User: I'm looking at a face of a small helical protein where helices and loops together present tryptophan and tyrosine rings, a few aliphatic side chains, and a mix of positive and negative charges. What is it, and what covers it?

Expert: It is a helix-turn-helix domain-containing protein from Gammaproteobacteria, and a 72-residue helical minibinder covers that face. Everything we discuss, structures and outcomes alike, is computed: no binder here has been made or tested, so every effect on binding is a prediction.

User: Then here are the sequences we start from.
Target: MTFNDWVDDVGGIKPAADLLGEKPRSVRSWYHAERAPRQRSAKNIIEKSGYRVDWSGIYQPIETARVKAEAPA
Starting binder: MSITPESLKEKVKEELKKLREKRGDIFSPEELLGIAFARVLSSNPEYKRHFSQKELMDIIFELFEELEKEEQ

In silico complex, binder last:
């Protein structure tokens, strides 16, 4: 599943941040695909989700959002 | 061709070079690596069948450390 799906499943940005031990502002940035988490944070996300979030679920949303923003239709 | 951590790392390095050329201005180096890895796994699904998610994570973090040392 994507990181966004997992955040929604656990109840939103604040609950997700609490589960991860990450700042809500960081989780918000990742959730909105504003930037990718650092590799250590990506590992934490995958582990804390019980491996339900995978590498593609973190980075594909970032690529999609950034490419769409560069080529608005 | 063998399904090994080394072969996966080499494919990711190749994809990273392509991505840096095409999209290096819109992604950070860390983002490019993550995207390259995701693309390689999508194009080469045998790695997902051979390695666990934990093993795949270990491989990407090893590669990240190797690339950081090369940039010194």
């Amino acid at each position: 599943m994507t990181f966004n799906d997992w955040v929604d499943d656990v109840g939103g940005i604040k609950p997700a941040a609490d589960l991860l031990g990450e700042k809500p502002r960081s989780v918000r940035s990742w959730y909105h695909a504003e930037r990718a988490p650092r590799q250590r944070s990506a590992k934490n996300i995958i582990e804390k989700s019980g491996y339900r979030v995978d590498w593609s679920g973190i980075y594909q949303p970032i690529e999609t959002a950034r490419v769409k923003a560069e080529a608005p239709a | 061709m063998s399904i090994t951590p080394e072969s996966l790392k080499e494919k990711v390095k190749e994809e990273l070079k392509k991505l840096r050329e095409k999209r290096g201005d819109i992604f950070s180096p860390e983002e490019l690596l993550g995207i390259a890895f995701a693309r390689v796994l999508s194009s080469n699904p045998e790695y997902k069948r051979h390695f666990s998610q934990k093993e795949l994570m270990d491989i990407i973090f090893e590669l990240f450390e190797e690339l950081e040392k090369e940039e010194q």
How does the binder sit on it?

Expert: Mostly through two of its helices. On helix 2, binder Phe37 packs on target Trp55 and binder Arg39 forms a salt bridge with target Glu63. On helix 4, binder Phe61 and Phe64 lie over target Gln39. Each step below is compared with the incumbent, the best design so far.

User: The first step combines E31T, I35M and K54E. On helix 2, Glu31 packs on target Ala36, hydrogen-bonds to its backbone and pairs with target Arg66, while Ile35 packs on target Glu63. On helix 4, Lys54 packs on target Tyr51. Would these replacements make the binder better?

Expert: Probably, yes; all three enter the incumbent. Thr31 keeps only the Ala36 packing and Glu54 has no steady contact, but Met35 now reaches target Tyr59 and Ile62 as well as Glu63. The longer, flexible methionine may suit this patch, though the step doesn't isolate it.

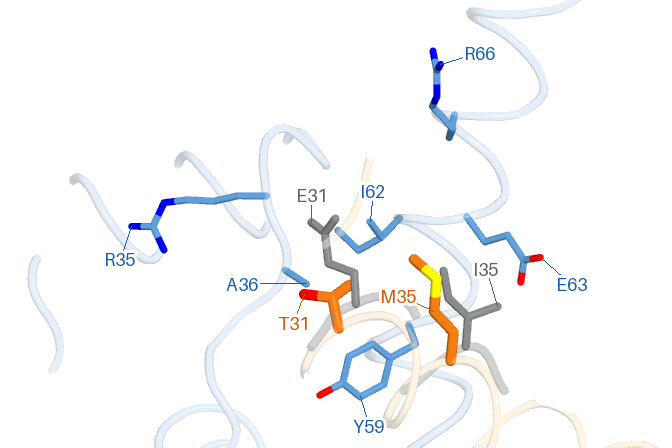
E31T and I35M near target Ala36, Tyr59, Ile62, Glu63 and Arg66, with the old side chains gray, the new ones orange and the target's residues blue. Here and below, any dashes link polar atoms that lie close in one sampled model; a bond that most other predictions lack is treated as absent in the text.

User: Next, G34Y with K48R. Gly34, on helix 2, only grazes target Tyr59; Lys48, on helix 3, pairs with target Asp54. Does this variant enhance binding to the target?

Expert: No, it is predicted to reduce binding, so the incumbent stays. Tyr34 gains packing on target Gln39, Trp55 and Tyr59, yet Arg48 loses the firm salt bridge and Glu30 loses its contacts with Gln39. Perhaps the bulky ring displaces neighbors that were already well placed.

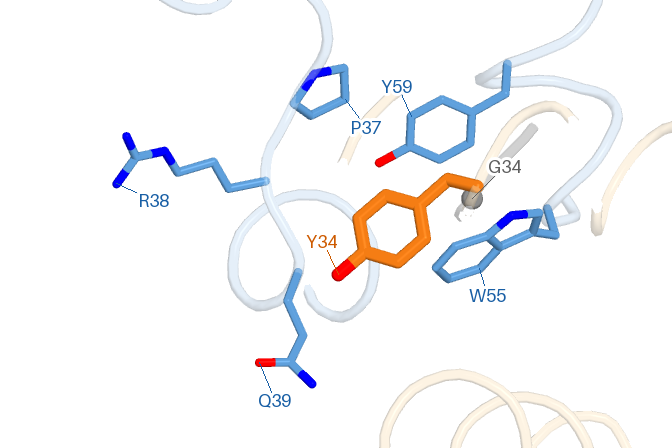
G34Y beside target Gln39, Trp55 and Tyr59.

User: Were the binder to carry S28D and M57I, how would it fare against the incumbent? Ser28 sits in a loop without steady contact; Met57, on helix 4, packs on target Lys43, Ile46 and Trp55.

Expert: Likely on par, so neither is carried forward. Asp28 forms a salt bridge with target Arg38, while Ile57 keeps only Lys43. A gained charge pair and a smaller packing footprint may roughly cancel.

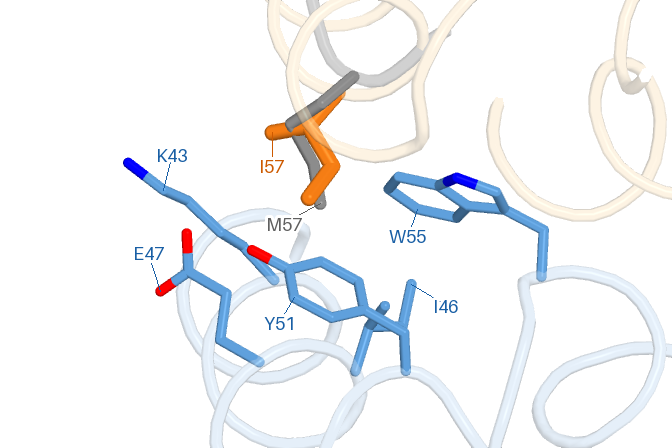
M57I near target Lys43, Ile46 and Trp55.

User: Now R23K, F37M and A38G together. Arg23, on helix 1, pairs with target Glu70. On helix 2, Phe37 packs on target Trp55, and Ala38 on Trp55 and Ser56. Would that make the binder better?

Expert: Probably not; it looks worse, and the incumbent is unchanged. Lys23 loses the salt bridge, Met37 still packs on Trp55, and Gly38 scarcely meets Trp55 or Ser56. Lost charge pairing and lost side-chain packing could both contribute; the step can't separate them.

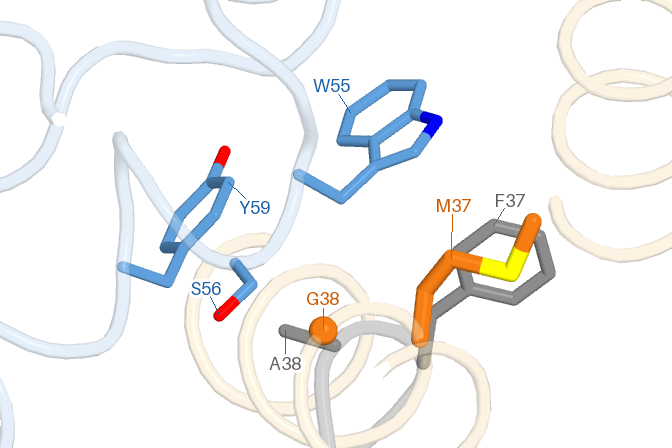
F37M and A38G facing target Trp55, Ser56 and Tyr59.

User: What about T31S with A38Q? Thr31 packs on target Ala36, and Ala38 on target Trp55 and Ser56. Does this variant enhance binding?

Expert: No, it is predicted to reduce binding severely, and the incumbent holds. The model finds no placement it trusts, so there are no new contacts to read. Glutamine's greater size and polarity may be a poor fit where alanine packed, but T31S came along too.

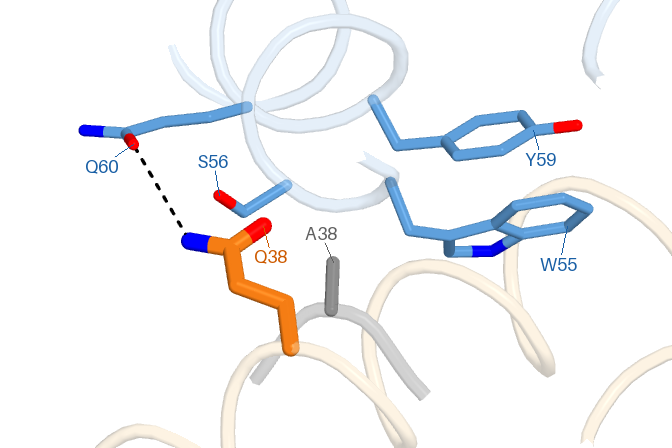
A38Q near target Trp55, Ser56, Tyr59 and Gln60.

User: Were the binder to carry E30F, M35K and F64H, how would it fare? Glu30, on helix 2, packs on target Arg38 and Gln39 and hydrogen-bonds to Gln39's side chain and backbone. Met35 packs on target Tyr59, Ile62 and Glu63; Phe64, on helix 4, packs on Gln39.

Expert: Likely far worse than the incumbent, which stays. Again no reliable placement emerges. Phenylalanine cannot replace glutamate's charge or its side-chain hydrogen bonds, which may matter beside Arg38 and Gln39, but the blame can't be divided among the three.

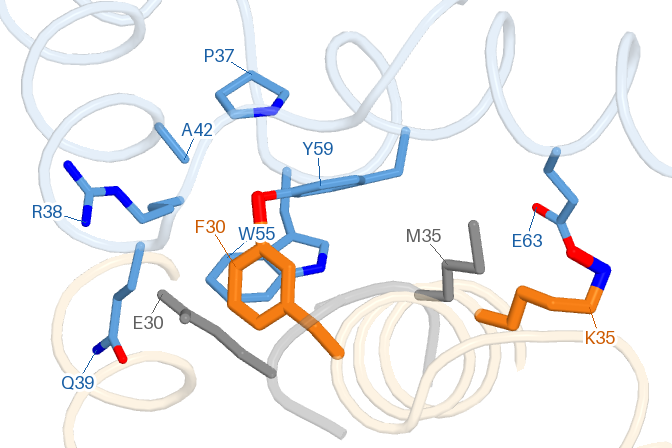
E30F and M35K near target Arg38, Gln39, Tyr59 and Glu63.

User: Consider I26V, A38L and F64Y. Ile26, on helix 1, packs on target Arg66; Ala38 packs on target Trp55 and Ser56; Phe64 packs on target Gln39. Would these make the binder better?

Expert: Probably not; it looks far worse, and none is kept. The binder's position is too uncertain to describe contacts. Leucine is bulkier than alanine and may crowd position 38, though all three replacements remain suspects.

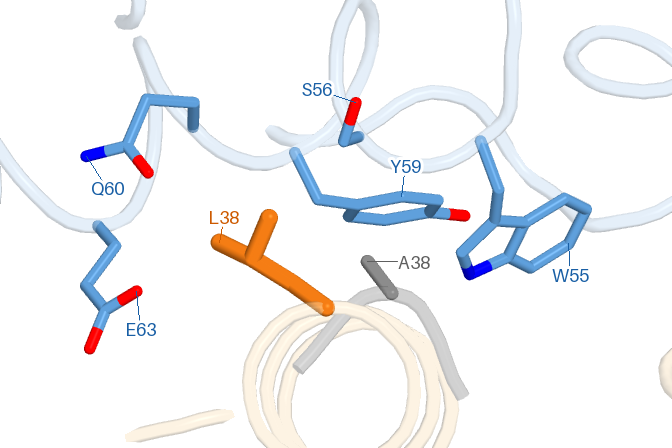
A38L near target Trp55, Ser56 and Tyr59.

User: And A38W with S42H? Ala38 packs on target Trp55 and Ser56, while Ser42, further along helix 2, hydrogen-bonds to Ser56. Does the variant enhance binding?

Expert: No, a large reduction is predicted, and the incumbent stays. Trp38 packs on target Ser56, Tyr59 and Gln60, but His42 makes no steady contact and Glu30 loses a hydrogen bond to Gln39. More aromatic surface evidently doesn't make up for the rest; tryptophan's bulk may be part of the problem.

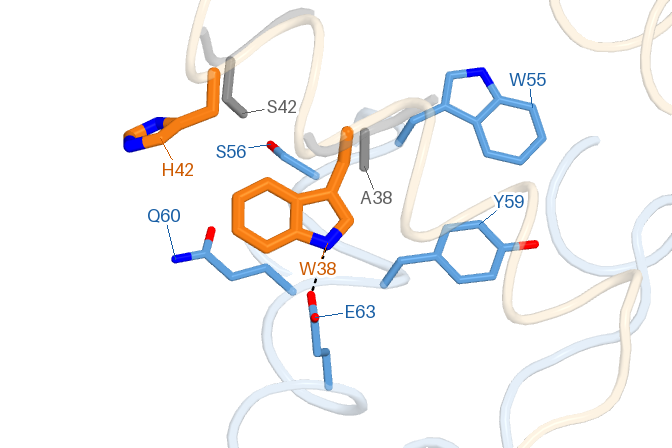
A38W and S42H near target Ser56, Tyr59 and Gln60.

User: Were the binder to carry F27E and E30D, how would it compare? Phe27, in a loop, packs on target Ile62 and Arg66. Glu30 packs on target Arg38 and Gln39 and hydrogen-bonds to Gln39.

Expert: Likely far worse than the incumbent, which is retained. Glu27 gains a salt bridge with Arg66. Asp30 still packs on Gln39 but loses its side-chain hydrogen bonds there, and Met35 loses Tyr59 and Ile62. The new charge pair seems not to repay the lost packing.

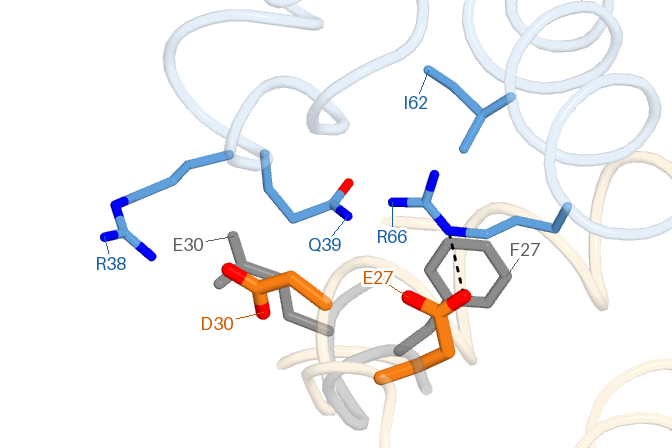
F27E and E30D near target Arg38, Gln39, Ile62 and Arg66.

User: Let's keep E30D but pair it with A38R. Glu30 has the same Arg38 and Gln39 contacts, and Ala38 packs on target Trp55 and Ser56. Would this be better?

Expert: Probably not; it looks worse, so the incumbent remains. Asp30 now only brushes its neighbors, consistent with its shorter side chain. Arg38 of the binder packs on target Ser56, Tyr59 and Gln60, but Thr31 loses Ala36 and Ser42 loses its hydrogen bond to Ser56.

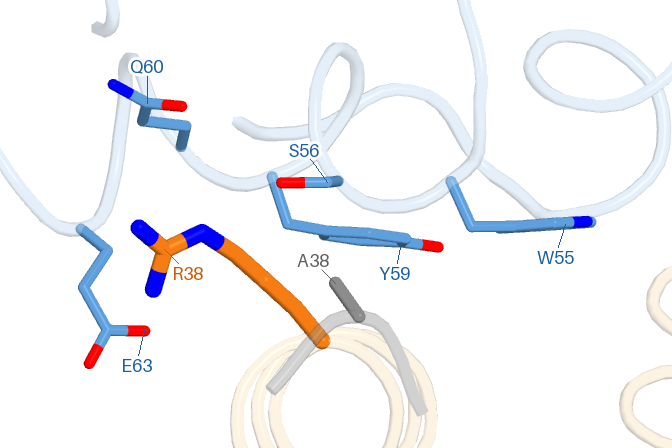
A38R near target Ser56, Tyr59 and Gln60.

User: Next come V12T, R23L and M57I. Val12, on helix 1, has no steady contact; Arg23 pairs with target Glu70; Met57 packs on target Lys43, Ile46 and Trp55. Does this variant enhance binding?

Expert: Yes, it is predicted to enhance binding, and all three replacements join the incumbent. Thr12 still touches nothing steadily, Leu23 packs on target Val67, and Ile57 keeps Lys43 and Ile46. Trading a charge pair for greasy packing on Val67 may help, but M57I gave no clear gain in its earlier pairing, and the credit here is shared.

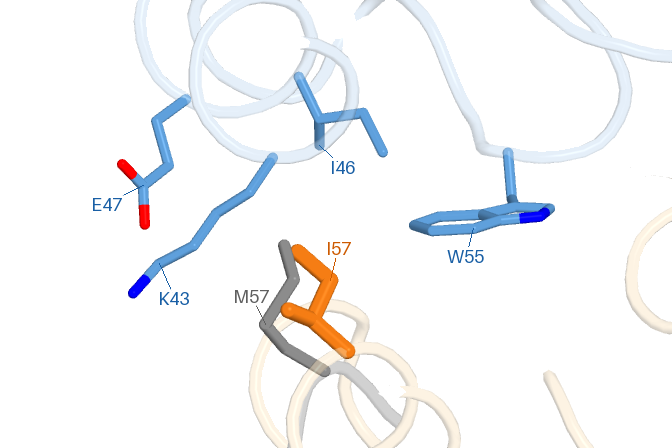
M57I near target Lys43, Ile46 and Trp55.

User: Were the binder to carry L23V, A38G and F64M, how would it fare? Leu23 packs on target Val67; Ala38 packs on target Ser56 and hydrogen-bonds to it through its own backbone; Phe64 packs on target Gln39.

Expert: Likely far worse than the incumbent, which stays. Val23 and Met64 keep their packing, and Gly38 keeps the backbone hydrogen bond but not the packing. Ser42 also loses target Gln60. These modest changes don't fully explain so large a drop.

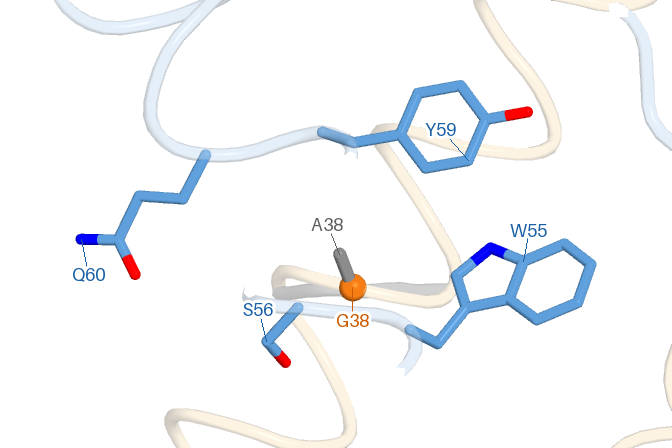
A38G near target Trp55, Ser56 and Gln60.

User: I26Y, M35I and F61E are next. Ile26 packs on target Glu70, Met35 on target Tyr59, Ile62 and Glu63, and Phe61, on helix 4, on target Gln39, Arg40 and Lys43. Would they improve the binder?

Expert: Probably not; it looks far worse, and nothing is adopted. Tyr26 packs on Arg66 and Glu70, but Ile35 retains only Glu63, and Glu61 merely grazes Gln39 and Lys43. Lost packing at 35 and 61 is a plausible cause, even with a negative charge placed near Lys43.

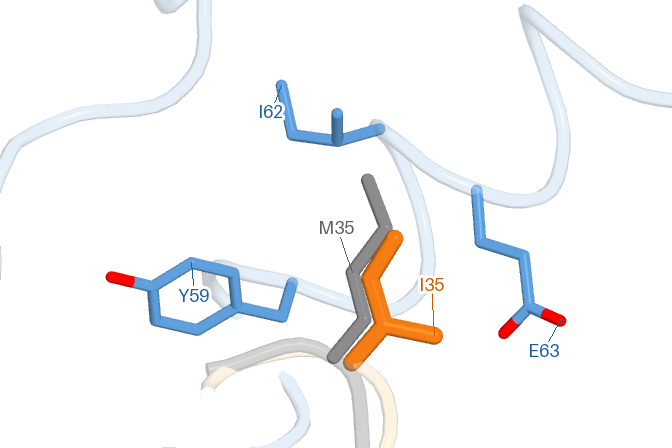
M35I near target Tyr59, Ile62 and Glu63.

User: How about F61M, F64K and E70A? Phe61 packs on target Gln39, Arg40 and Lys43, and Phe64 on Gln39; Glu70, also on helix 4, has no steady contact. Does this enhance binding?

Expert: No, it is predicted to reduce binding, and the incumbent stands. Met61 loses Arg40, Lys64 hardly meets Gln39, and Ala70 remains without contact. Replacing two aromatic rings probably weakens the packing over this edge.

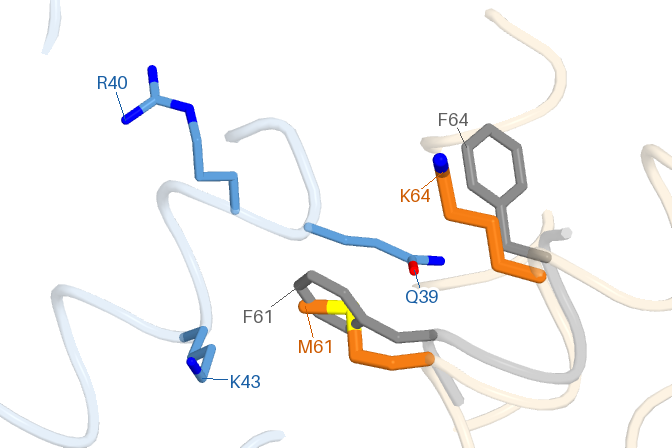
F61M and F64K near target Gln39, Arg40 and Lys43.

User: Were the binder to carry K13R and S42T, how would it fare? Lys13, on helix 1, has no steady contact; Ser42 hydrogen-bonds to target Ser56 and Gln60.

Expert: Likely better than the incumbent, so both are carried forward. Arg13 still makes no steady contact, and Thr42 keeps Ser56 but drops Gln60. The contacts don't explain the gain.

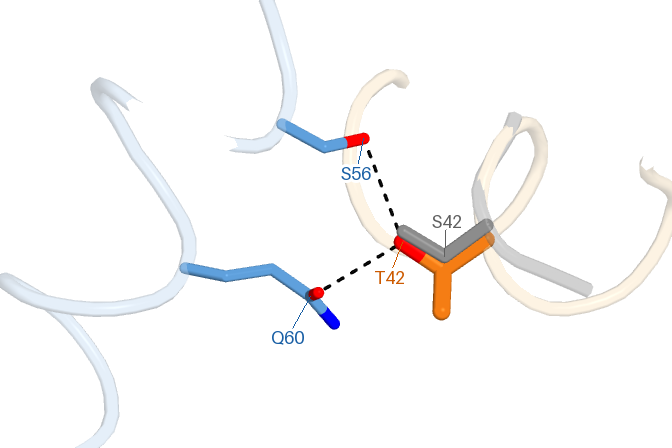
S42T near target Ser56 and Gln60.

User: Now S28D, I60M and F61M. Ser28 has no steady contact; on helix 4, Ile60 packs on target Trp55 and Phe61 on target Gln39 and Lys43. Would they make the binder better?

Expert: Probably not; it looks far worse, and the incumbent is unchanged. Asp28 finds no steady partner this time. Both methionines keep the old packing partners, but Gly34 and Ala38 lose backbone hydrogen bonds to Trp55 and Ser56. Those losses may contribute.

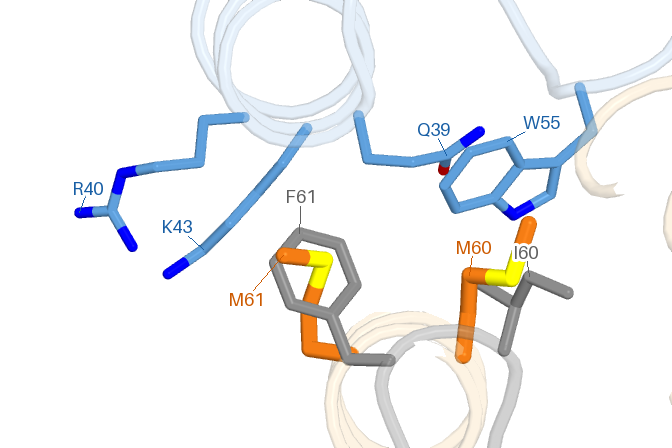
I60M and F61M near target Gln39, Lys43 and Trp55.

User: And S2K, S28D and I60M? Ser2 and Ser28 are loop residues without steady contact, and Ile60 packs on target Trp55. Does this variant enhance binding?

Expert: No, a large reduction is predicted, and nothing is carried forward. Lys2 and Asp28 touch nothing steadily, and Met60 still packs on Trp55. The same two backbone hydrogen bonds disappear, along with Gln53's to the backbone of target Tyr51. That fits the loss, but doesn't show which replacement causes it.

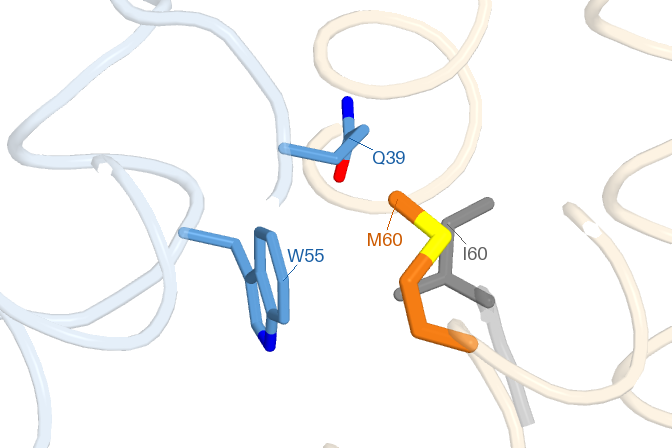
I60M near target Gln39 and Trp55.

User: So which design ends up best?

Expert: The incumbent that took in K13R and S42T, predicted to be far better than the start.
Final binder: MSITPESLKEKTREELKKLREKLGDIFSPETLLGMAFARVLTSNPEYKRHFSQEELIDIIFELFEELEKEEQ

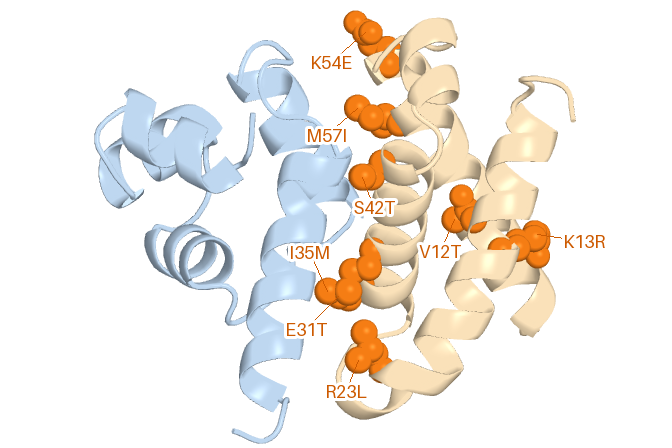
The whole final complex, with the target pale blue, the binder pale orange and the side chains that differ from the start shown as orange spheres.

User: What does this target want from a binder?

Expert: The predictions favor a greasy helix 4: isoleucine at 57 and 60, near Lys43, Ile46 and Trp55, and phenylalanine at 61 and 64, over Gln39. Methionine at 57 once looked equivalent to isoleucine, but every set that altered 60, 61 or 64 lost.

On helix 2, they favor glutamate at 30 for Arg38 and Gln39, threonine at 31 against Ala36, methionine at 35 for Tyr59, Ile62 and Glu63, and phenylalanine at 37 for Trp55. Position 38 appears to want small alanine: sets with glycine, glutamine, leucine, tryptophan or arginine there all lost. Threonine at 42 keeps a hydrogen bond to Ser56.

Toward helix 1, leucine at 23 suits Val67, and Ile26 and Phe27 are best left alone. Arg39 and Lys48 hold salt bridges with Glu63 and Asp54.

What to avoid is bulk at 34 or 38, a shortened acid at 30, and charge in place of the packing at 27, 35, 61 or 64. Since replacements always came in groups, these are leanings about positions, not proof for any single one.